The target is prostaglandin-H2 D-isomerase from the horse, Equus caballus.

Target sequence: QAQPSLQPNFQQDKFLGRWFTSGLASNSSWFREKKKVLSMCTSVVAPTADGGFNLTSTFLRKDQCETRTLLLQPAGPPGCYSYTSPHWGMVHEVSVVETDYEEYALLYTHAESTKGLGGQDFRMATLYSRVQSPRPEVKEKFSTFAKAQGFTEDAIVFLPQTDKCMEEHN

Starting minibinder sequence: KTKAELIADLLEEIYDDVKSLSDEEKEKEYEEFKEEYGDVAKNLTFKKFKRLYFEIDAFSPYVNFPKSQ

Folding the sequences together gives this model.
């Protein structure tokens, strides 16, 4: 499946800082079962020396706040990155498809189905927002984007706000 | 809850114990899971068991999980 186009003239320095995950869309079986009980987490994007990012997320799991850092390495033109999952060896391609830097970003993640896991490739669309309650017009942009990637309405979720695990970490 | 929802919840609870295991050790965990949760897990294959853990891992940087029950 072809990946979506990238944000033209992507400016990495403007993408830095705090984002909230306010929307998700995915073909994942796990996500289908869990989508109604998930809430947004917060992430901080920081630059790396190699021209990529550290994406450090703070999230609730088992009633405690956990932190996880993804190392997003440049994987093509600006806006195109990859990381490798540490336990699975699967390469995730992460693209910044559209952003105004000040309110929202639309991201697309794709991992090819290899290494005996079977099934469809892993595909996910993500709405990052600078605030926990993005404007309706931003939500509509995400819905339109997700549908263009082939996700049906039932695969698209806007994650509710929470006060849990909202402290910034770098 | 459906059987699929129950499986998802149960795998999340043991995710930390399973994620770093070798495939042989993961298969042992899978057989123990099926023995313990028989009817609920009767159609769960080892490939699907592993796939669900991969998906949990892939989503963890983007979501807060619900409170424990």
């Amino acid at each position: 499946q072809a990946q979506p186009s990238l944000q033209p003239n992507f400016q990495q320095d403007k993408f830095l800082g705090r984002w909230f995950t306010s929307g998700l869309a995915s073909n994942s079986s796990w996500f289908r079962e869990k989508k109604k009980v998930l809430s947004m987490c917060t992430s901080v994007v920081a630059p790396t020396a190699d021209g990529g990012f550290n994406l450090t997320s703070t999230f609730l799991r088992k009633d405690q706040c956990e932190t996880r850092t993804l190392l997003l390495q440049p994987a093509g033109p600006p806006g195109c990155y990859s990381y490798t999952s540490p336990h699975w060896g699967m390469v995730h391609e992460v693209s910044v498809v559209e952003t105004d830097y000040e309110e929202y970003a639309l991201l697309y993640t794709h991992a090819e189905s290899t290494k005996g896991l079977g099934g469809q490739d892993f595909r996910m669309a993500t709405l990052y927002s600078r605030v926990q309650s993005p404007r309706p017009e931003v939500k509509e942009k995400f819905s339109t984007f997700a549908k263009a990637q082939g996700f049906t309405e039932d695969a698209i979720v806007f994650l509710p706000q929470t006060d849990k695990c909202m402290e910034e970490h770098n | 809850k459906t059987k699929a929802e129950l499986i998802a919840d149960l795998l999340e609870e043991i995710y930390d114990d399973v994620k770093s295991l070798s495939d042989e050790e993961k298969e042992k965990e899978y057989e123990e899971f099926k023995e313990e949760y028989g009817d609920v897990a009767k159609n769960l294959t080892f490939k699907k068991f592993k796939r669900l853990y991969f998906e949990i891992d892939a989503f963890s940087p983007y979501v807060n999980f619900p409170k424990s029950q």

Every structure and outcome below is a computational prediction, with no laboratory measurement behind it.

## Step 1

Changing binder serine 60 to tyrosine and phenylalanine 65 to isoleucine is predicted to be helpful. At the end of helix 3, Ser60 touches target Phe59 and hydrogen-bonds to Arg68; the larger tyrosine lies against both and bonds to target Arg61. Ile65, in the following loop, keeps its backbone bond to target Leu60 and reaches Leu38. Either may contribute, and the pair enters the parent sequence, on which later substitutions build.

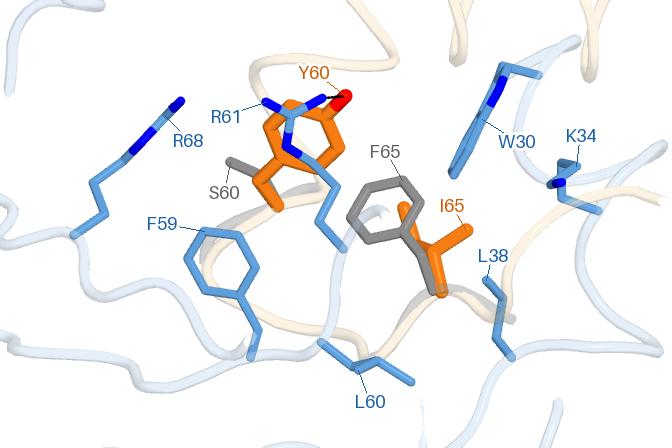
Serine 60 to tyrosine and phenylalanine 65 to isoleucine near target Leu38, Phe59, Arg61 and Arg68, with old side chains gray, new ones orange and target residues blue. Dashes in these pictures mark polar contacts in a single prediction; the description keeps to bonds found in a majority of the models.

## Step 2

With aspartate 9 to leucine and isoleucine 56 to glutamate, the design is expected to be a much weaker binder. No reliable pose emerges, so any explanation is tentative: helix 1 gives up its Asp9 salt bridge to target Lys34, while a charge replaces hydrocarbon against target Trp30. Both substitutions are discarded.

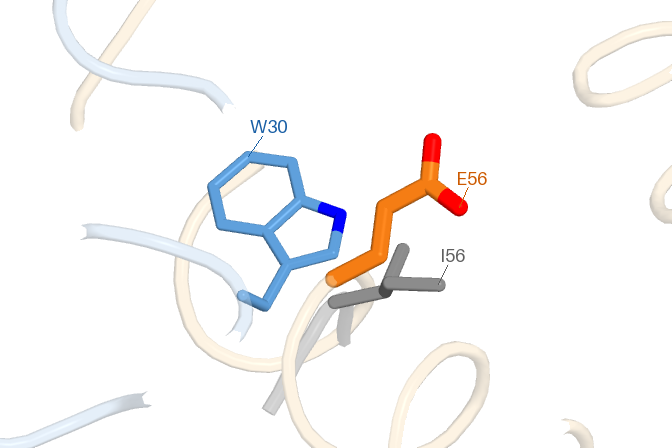
Isoleucine 56 to glutamate beside target Trp30.

## Step 3

Glutamate 12 to threonine and tyrosine 62 to phenylalanine give a better predicted binder, and both are kept. Glu12 only grazes the target, whereas threonine hydrogen-bonds to target Trp30. Without its hydroxyl, the ring at 62 still meets target Met124 and now touches Leu55 and Leu70, a plausible home for a nonpolar group.

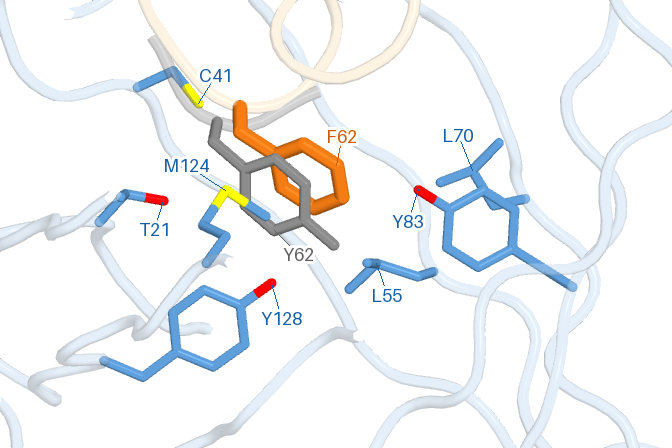
Tyrosine 62 to phenylalanine among target Leu55, Leu70 and Met124.

## Step 4

Together, alanine 4 to lysine, alanine 8 to valine and phenylalanine 59 to asparagine are predicted to be very harmful. The helix 1 positions keep their partners. Asn59 hydrogen-bonds to target Ser26 and Ser28 but loses the ring's contacts with Leu24, Phe31 and Met124, probably leaving a hydrophobic pocket underfilled. The parent sequence stands.

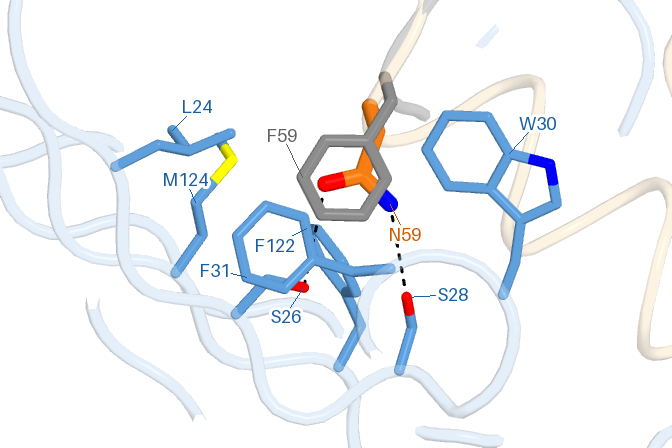
Phenylalanine 59 to asparagine among target Leu24, Ser26, Ser28, Phe31 and Met124.

## Step 5

Glutamate 55 to tyrosine with asparagine 64 to isoleucine yields a far poorer predicted binder and is dropped. Tyrosine loses the glutamate's hydrogen bonds to target Ser28 and the Ser29 and Trp30 backbone. Isoleucine cannot reproduce the asparagine's bonds to the backbone of target Met40, Leu60 and Lys164. Either loss could account for the result.

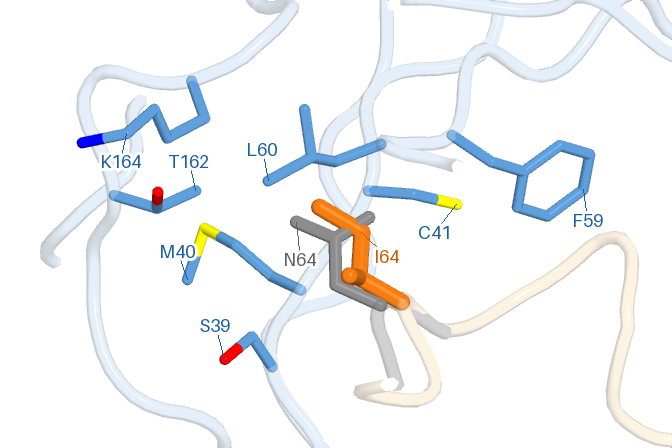
Asparagine 64 to isoleucine near target Ser39, Met40, Leu60 and Lys164.

## Step 6

A much weaker binder is expected from aspartate 57 to threonine and proline 66 to threonine, so neither is retained. Asp57 rests against target Pro86 and Trp88, while threonine scarcely reaches the surface. Thr66 gains hydrogen bonds to target Val37, though replacing proline may loosen the loop.

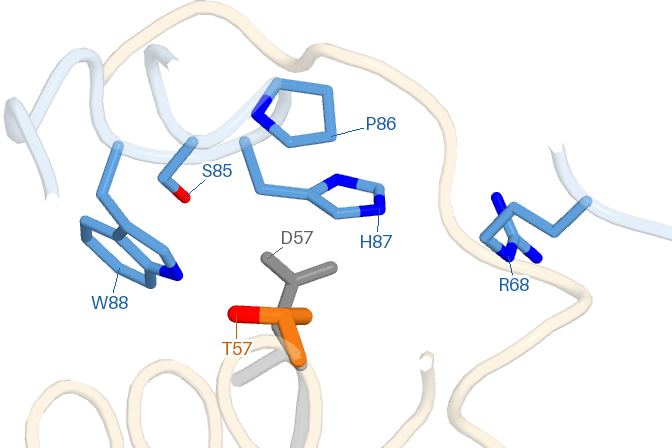
Aspartate 57 to threonine near target Pro86 and Trp88.

## Step 7

Arginine 51 to lysine, isoleucine 56 to leucine and isoleucine 65 to phenylalanine are jointly predicted to be very harmful and are set aside. Lys51 still bonds to the target Gly118 and Gln120 backbone, and Leu56 still touches target Trp30. The clearest loss is at 65, where phenylalanine gives up target Trp30, Leu38 and the Leu60 backbone bond. Since the starting Phe65 makes that bond, the ring alone may not be responsible.

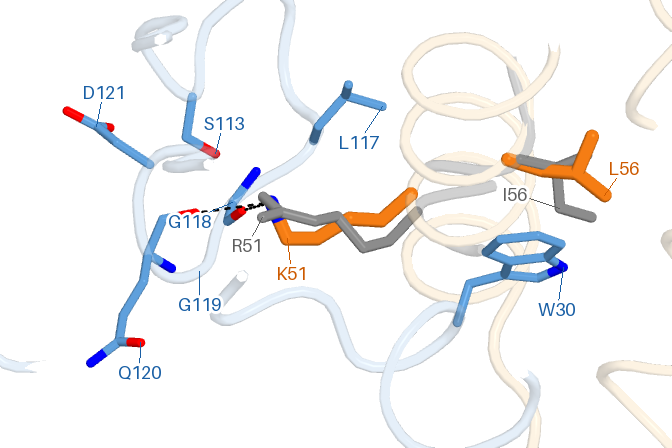
Arginine 51 to lysine and isoleucine 56 to leucine near target Trp30, Gly118 and Gln120.

## Step 8

Threonine 12 to tryptophan plus lysine 47 to tyrosine makes a poorer predicted binder, leaving the parent sequence unchanged. Lys47 touches target Leu117, and tyrosine adds backbone contacts from Leu117 to Gly119. Bulky Trp12, however, loses the hydrogen bonds to target Trp30 and Arg61, which may outweigh that gain.

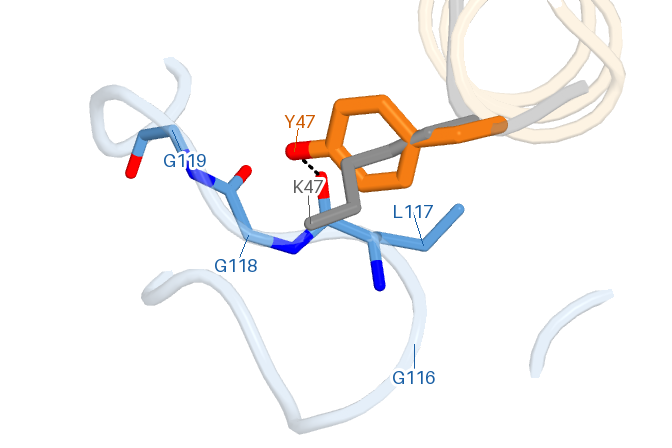
Lysine 47 to tyrosine beside target Leu117, Gly118 and Gly119.

## Step 9

Changing arginine 51 to glutamate and aspartate 57 to serine is predicted to be harmful. Glutamate cannot donate arginine's hydrogen bonds to the target Gly118 and Gln120 backbone, and the short serine falls away from target Pro86 and Trp88. Neither is adopted.

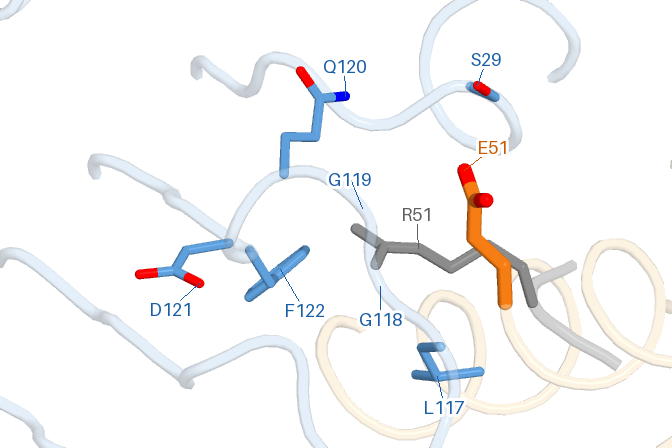
Arginine 51 to glutamate near target Gly118 and Gln120.

## Step 10

The design with alanine 4 to tyrosine and phenylalanine 62 to serine is expected to be a far weaker binder and is abandoned. Tyr4 keeps target Glu33 and adds Ser29. The likelier cause is Ser62, too small and polar to replace the ring against target Leu55, Leu70 and Met124.

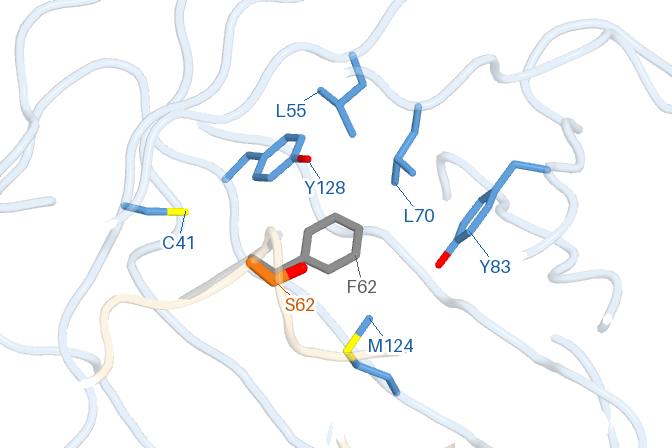
Phenylalanine 62 to serine among target Leu55, Leu70 and Met124.

## Step 11

Lysine 28 to glutamate, tyrosine 53 to leucine and proline 61 to asparagine produce a better predicted binder, which becomes the parent sequence. Position 28, in helix 2, has no lasting target contact, and Leu53 meets target Trp88 as tyrosine does. Asn61 keeps proline's backbone bond to target Ser57 and adds hydrogen bonds to Ser57 and Arg68, although its own contribution is not isolated.

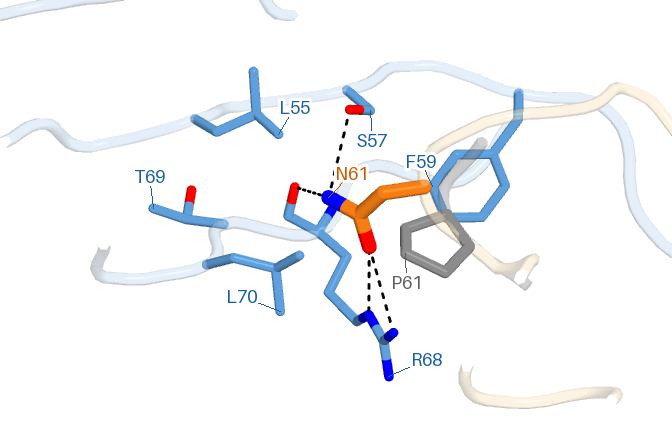
Proline 61 to asparagine near target Ser57, Arg68 and Leu70.

## Step 12

Lysine 19 to methionine with glutamate 55 to lysine is predicted to be very harmful and goes no further. Met19 preserves the contact with target His87. Lys55 touches target Phe122 but forfeits the bonds to Ser28, Ser29 and Trp30. As with tyrosine here, this suggests a site that needs a well-placed hydrogen-bond acceptor.

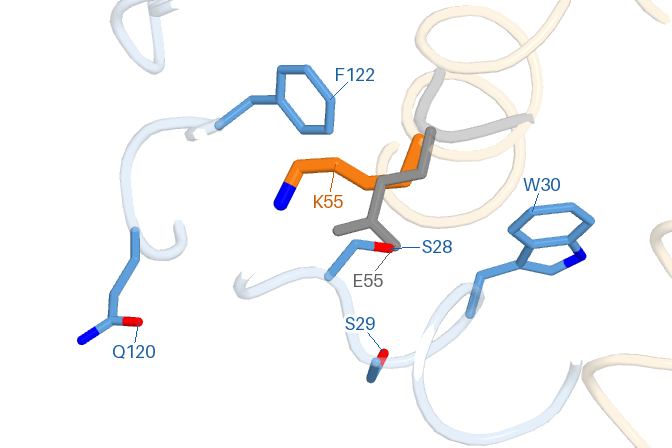
Glutamate 55 to lysine near target Ser28, Ser29, Trp30 and Phe122.

## Step 13

A far poorer predicted binder follows from aspartate 57 to asparagine and phenylalanine 59 to tryptophan; both are rejected. Neutral Asn57 still touches target Trp88 but loses the salt bridge that aspartate now makes with Arg68. Trp59 keeps the pocket contacts and hydrogen-bonds to target Ser28, although its larger ring could crowd the site.

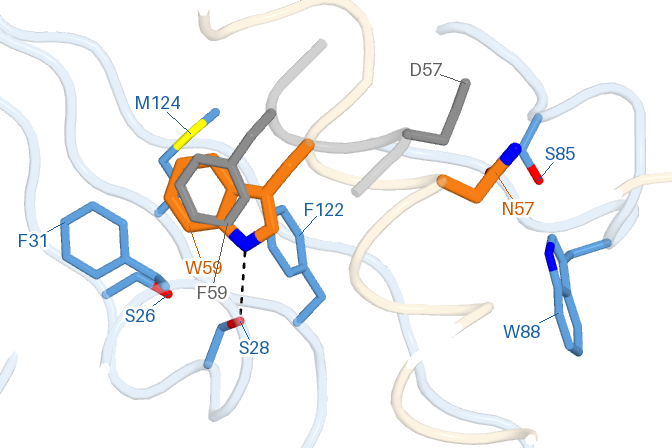
Aspartate 57 to asparagine and phenylalanine 59 to tryptophan near target Ser28, Phe31, Trp88 and Phe122.

## Step 14

Alanine 8 to aspartate and tyrosine 60 to serine are expected to give a weaker binder, so the parent sequence remains. Asp8 places a negative charge near target Glu33. Ser60 bonds to target Arg68 but loses tyrosine's packing on Phe59 and Arg61 and its bond to Glu66. Repulsion and lost packing may both matter.

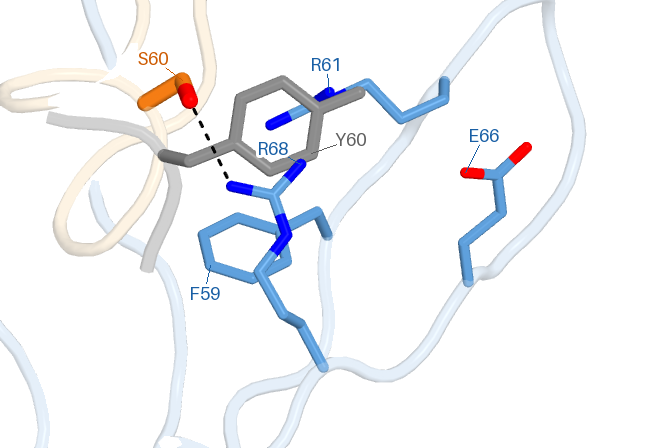
Tyrosine 60 to serine near target Phe59, Arg61, Glu66 and Arg68.

## Step 15

The combination of tyrosine 15 to leucine, lysine 50 to isoleucine and phenylalanine 59 to methionine is predicted to be harmful and is not kept. Position 15 stays peripheral, and Ile50 adds target Leu117 to its Trp88 contact. Met59 retains the pocket contacts except target Ser28, but a flexible chain may fill the space less well than a ring.

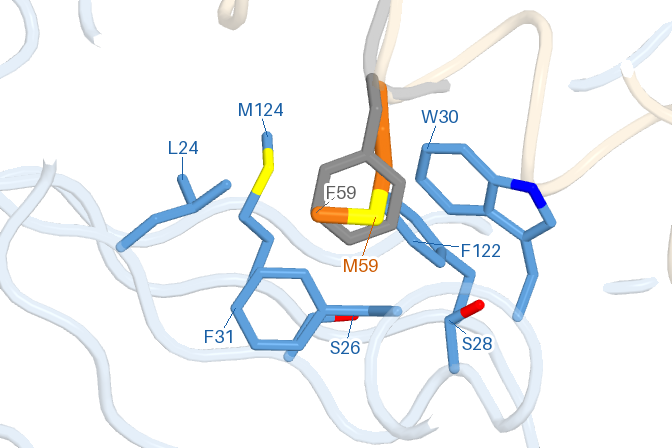
Phenylalanine 59 to methionine among target Leu24, Ser28, Phe31 and Phe122.

## Step 16

Threonine 2 to methionine with tyrosine 60 to tryptophan gives a poorer predicted binder and is discarded. Position 2 loses only a glancing contact with target Glu33. Trp60 still covers target Phe59, Arg61 and Arg68, but lacks tyrosine's bonds to Arg61 and Glu66, and its bulk may fit less well.

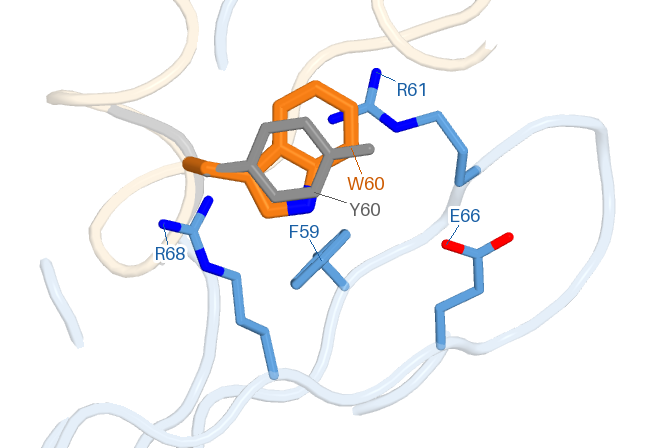
Tyrosine 60 to tryptophan near target Phe59, Arg61, Glu66 and Arg68.

## Step 17

Leucine 6 to glutamine, tyrosine 60 to leucine and asparagine 61 to proline are predicted to be harmless, but bring no gain and are not carried forward. Position 6 stays off the interface. Leu60 keeps tyrosine's packing without its hydrogen bonds, and Pro61 keeps the backbone bond to target Ser57 while losing asparagine's side-chain bonds. Those lost bonds therefore appear dispensable in this combination.

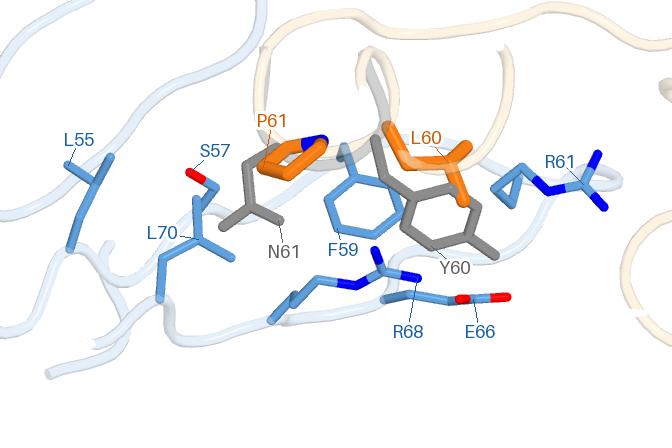
Tyrosine 60 to leucine and asparagine 61 to proline near target Ser57, Phe59, Arg61 and Arg68.

## Step 18

Lysine 50 to arginine with asparagine 61 to aspartate is also predicted to be harmless, and the parent sequence is retained. Arg50 keeps target Trp88 and adds bonds to the Lys115 and Gly116 backbone. Asp61 trades asparagine's side-chain hydrogen bonds for a salt bridge with target Arg68. The new contacts do not explain the lack of gain.

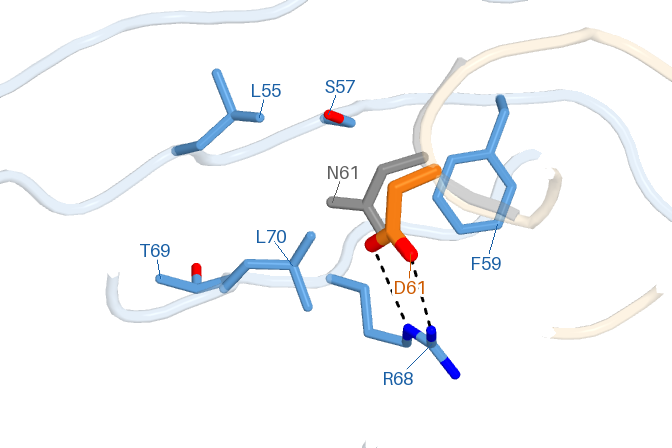
Asparagine 61 to aspartate near target Ser57, Arg68 and Leu70.

## The final design and the target's preferences

The best design combines the substitutions of steps 1, 3 and 11 and is expected to be a much stronger binder than the start.

Final sequence: KTKAELIADLLTEIYDDVKSLSDEEKEEEYEEFKEEYGDVAKNLTFKKFKRLLFEIDAFYNFVNIPKSQ

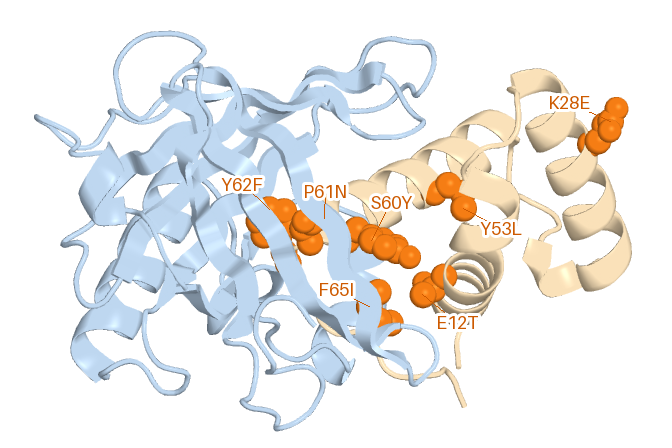
The final complex, with the target pale blue, the binder pale orange and side chains that differ from the start as orange spheres.

Because every step combines substitutions, preferences at single positions are inferences. The predictions favor an interface carried by binder helix 3 and the following loop, with phenylalanines at 59 and 62 filling hydrophobic sites around target Phe31, Leu55 and Met124. They favor isoleucine at 56 and 65 against target Trp30, and tyrosine or perhaps leucine at 60.

The favored polar anchors are binder Glu55 at target Ser28 to Trp30, Asp57 beside target Arg68 and Trp88, and Arg51 and Asn64 bonding to the target backbone, with Thr12 supporting from helix 1. Position 61 appears to tolerate asparagine, aspartate or proline.

The predictions disfavor small polar residues at 59 and 62, tryptophan at 12, 59 or 60, negative charge at 8, 51 or 56, and any tested replacement of the side chains at 55, 57 and 64.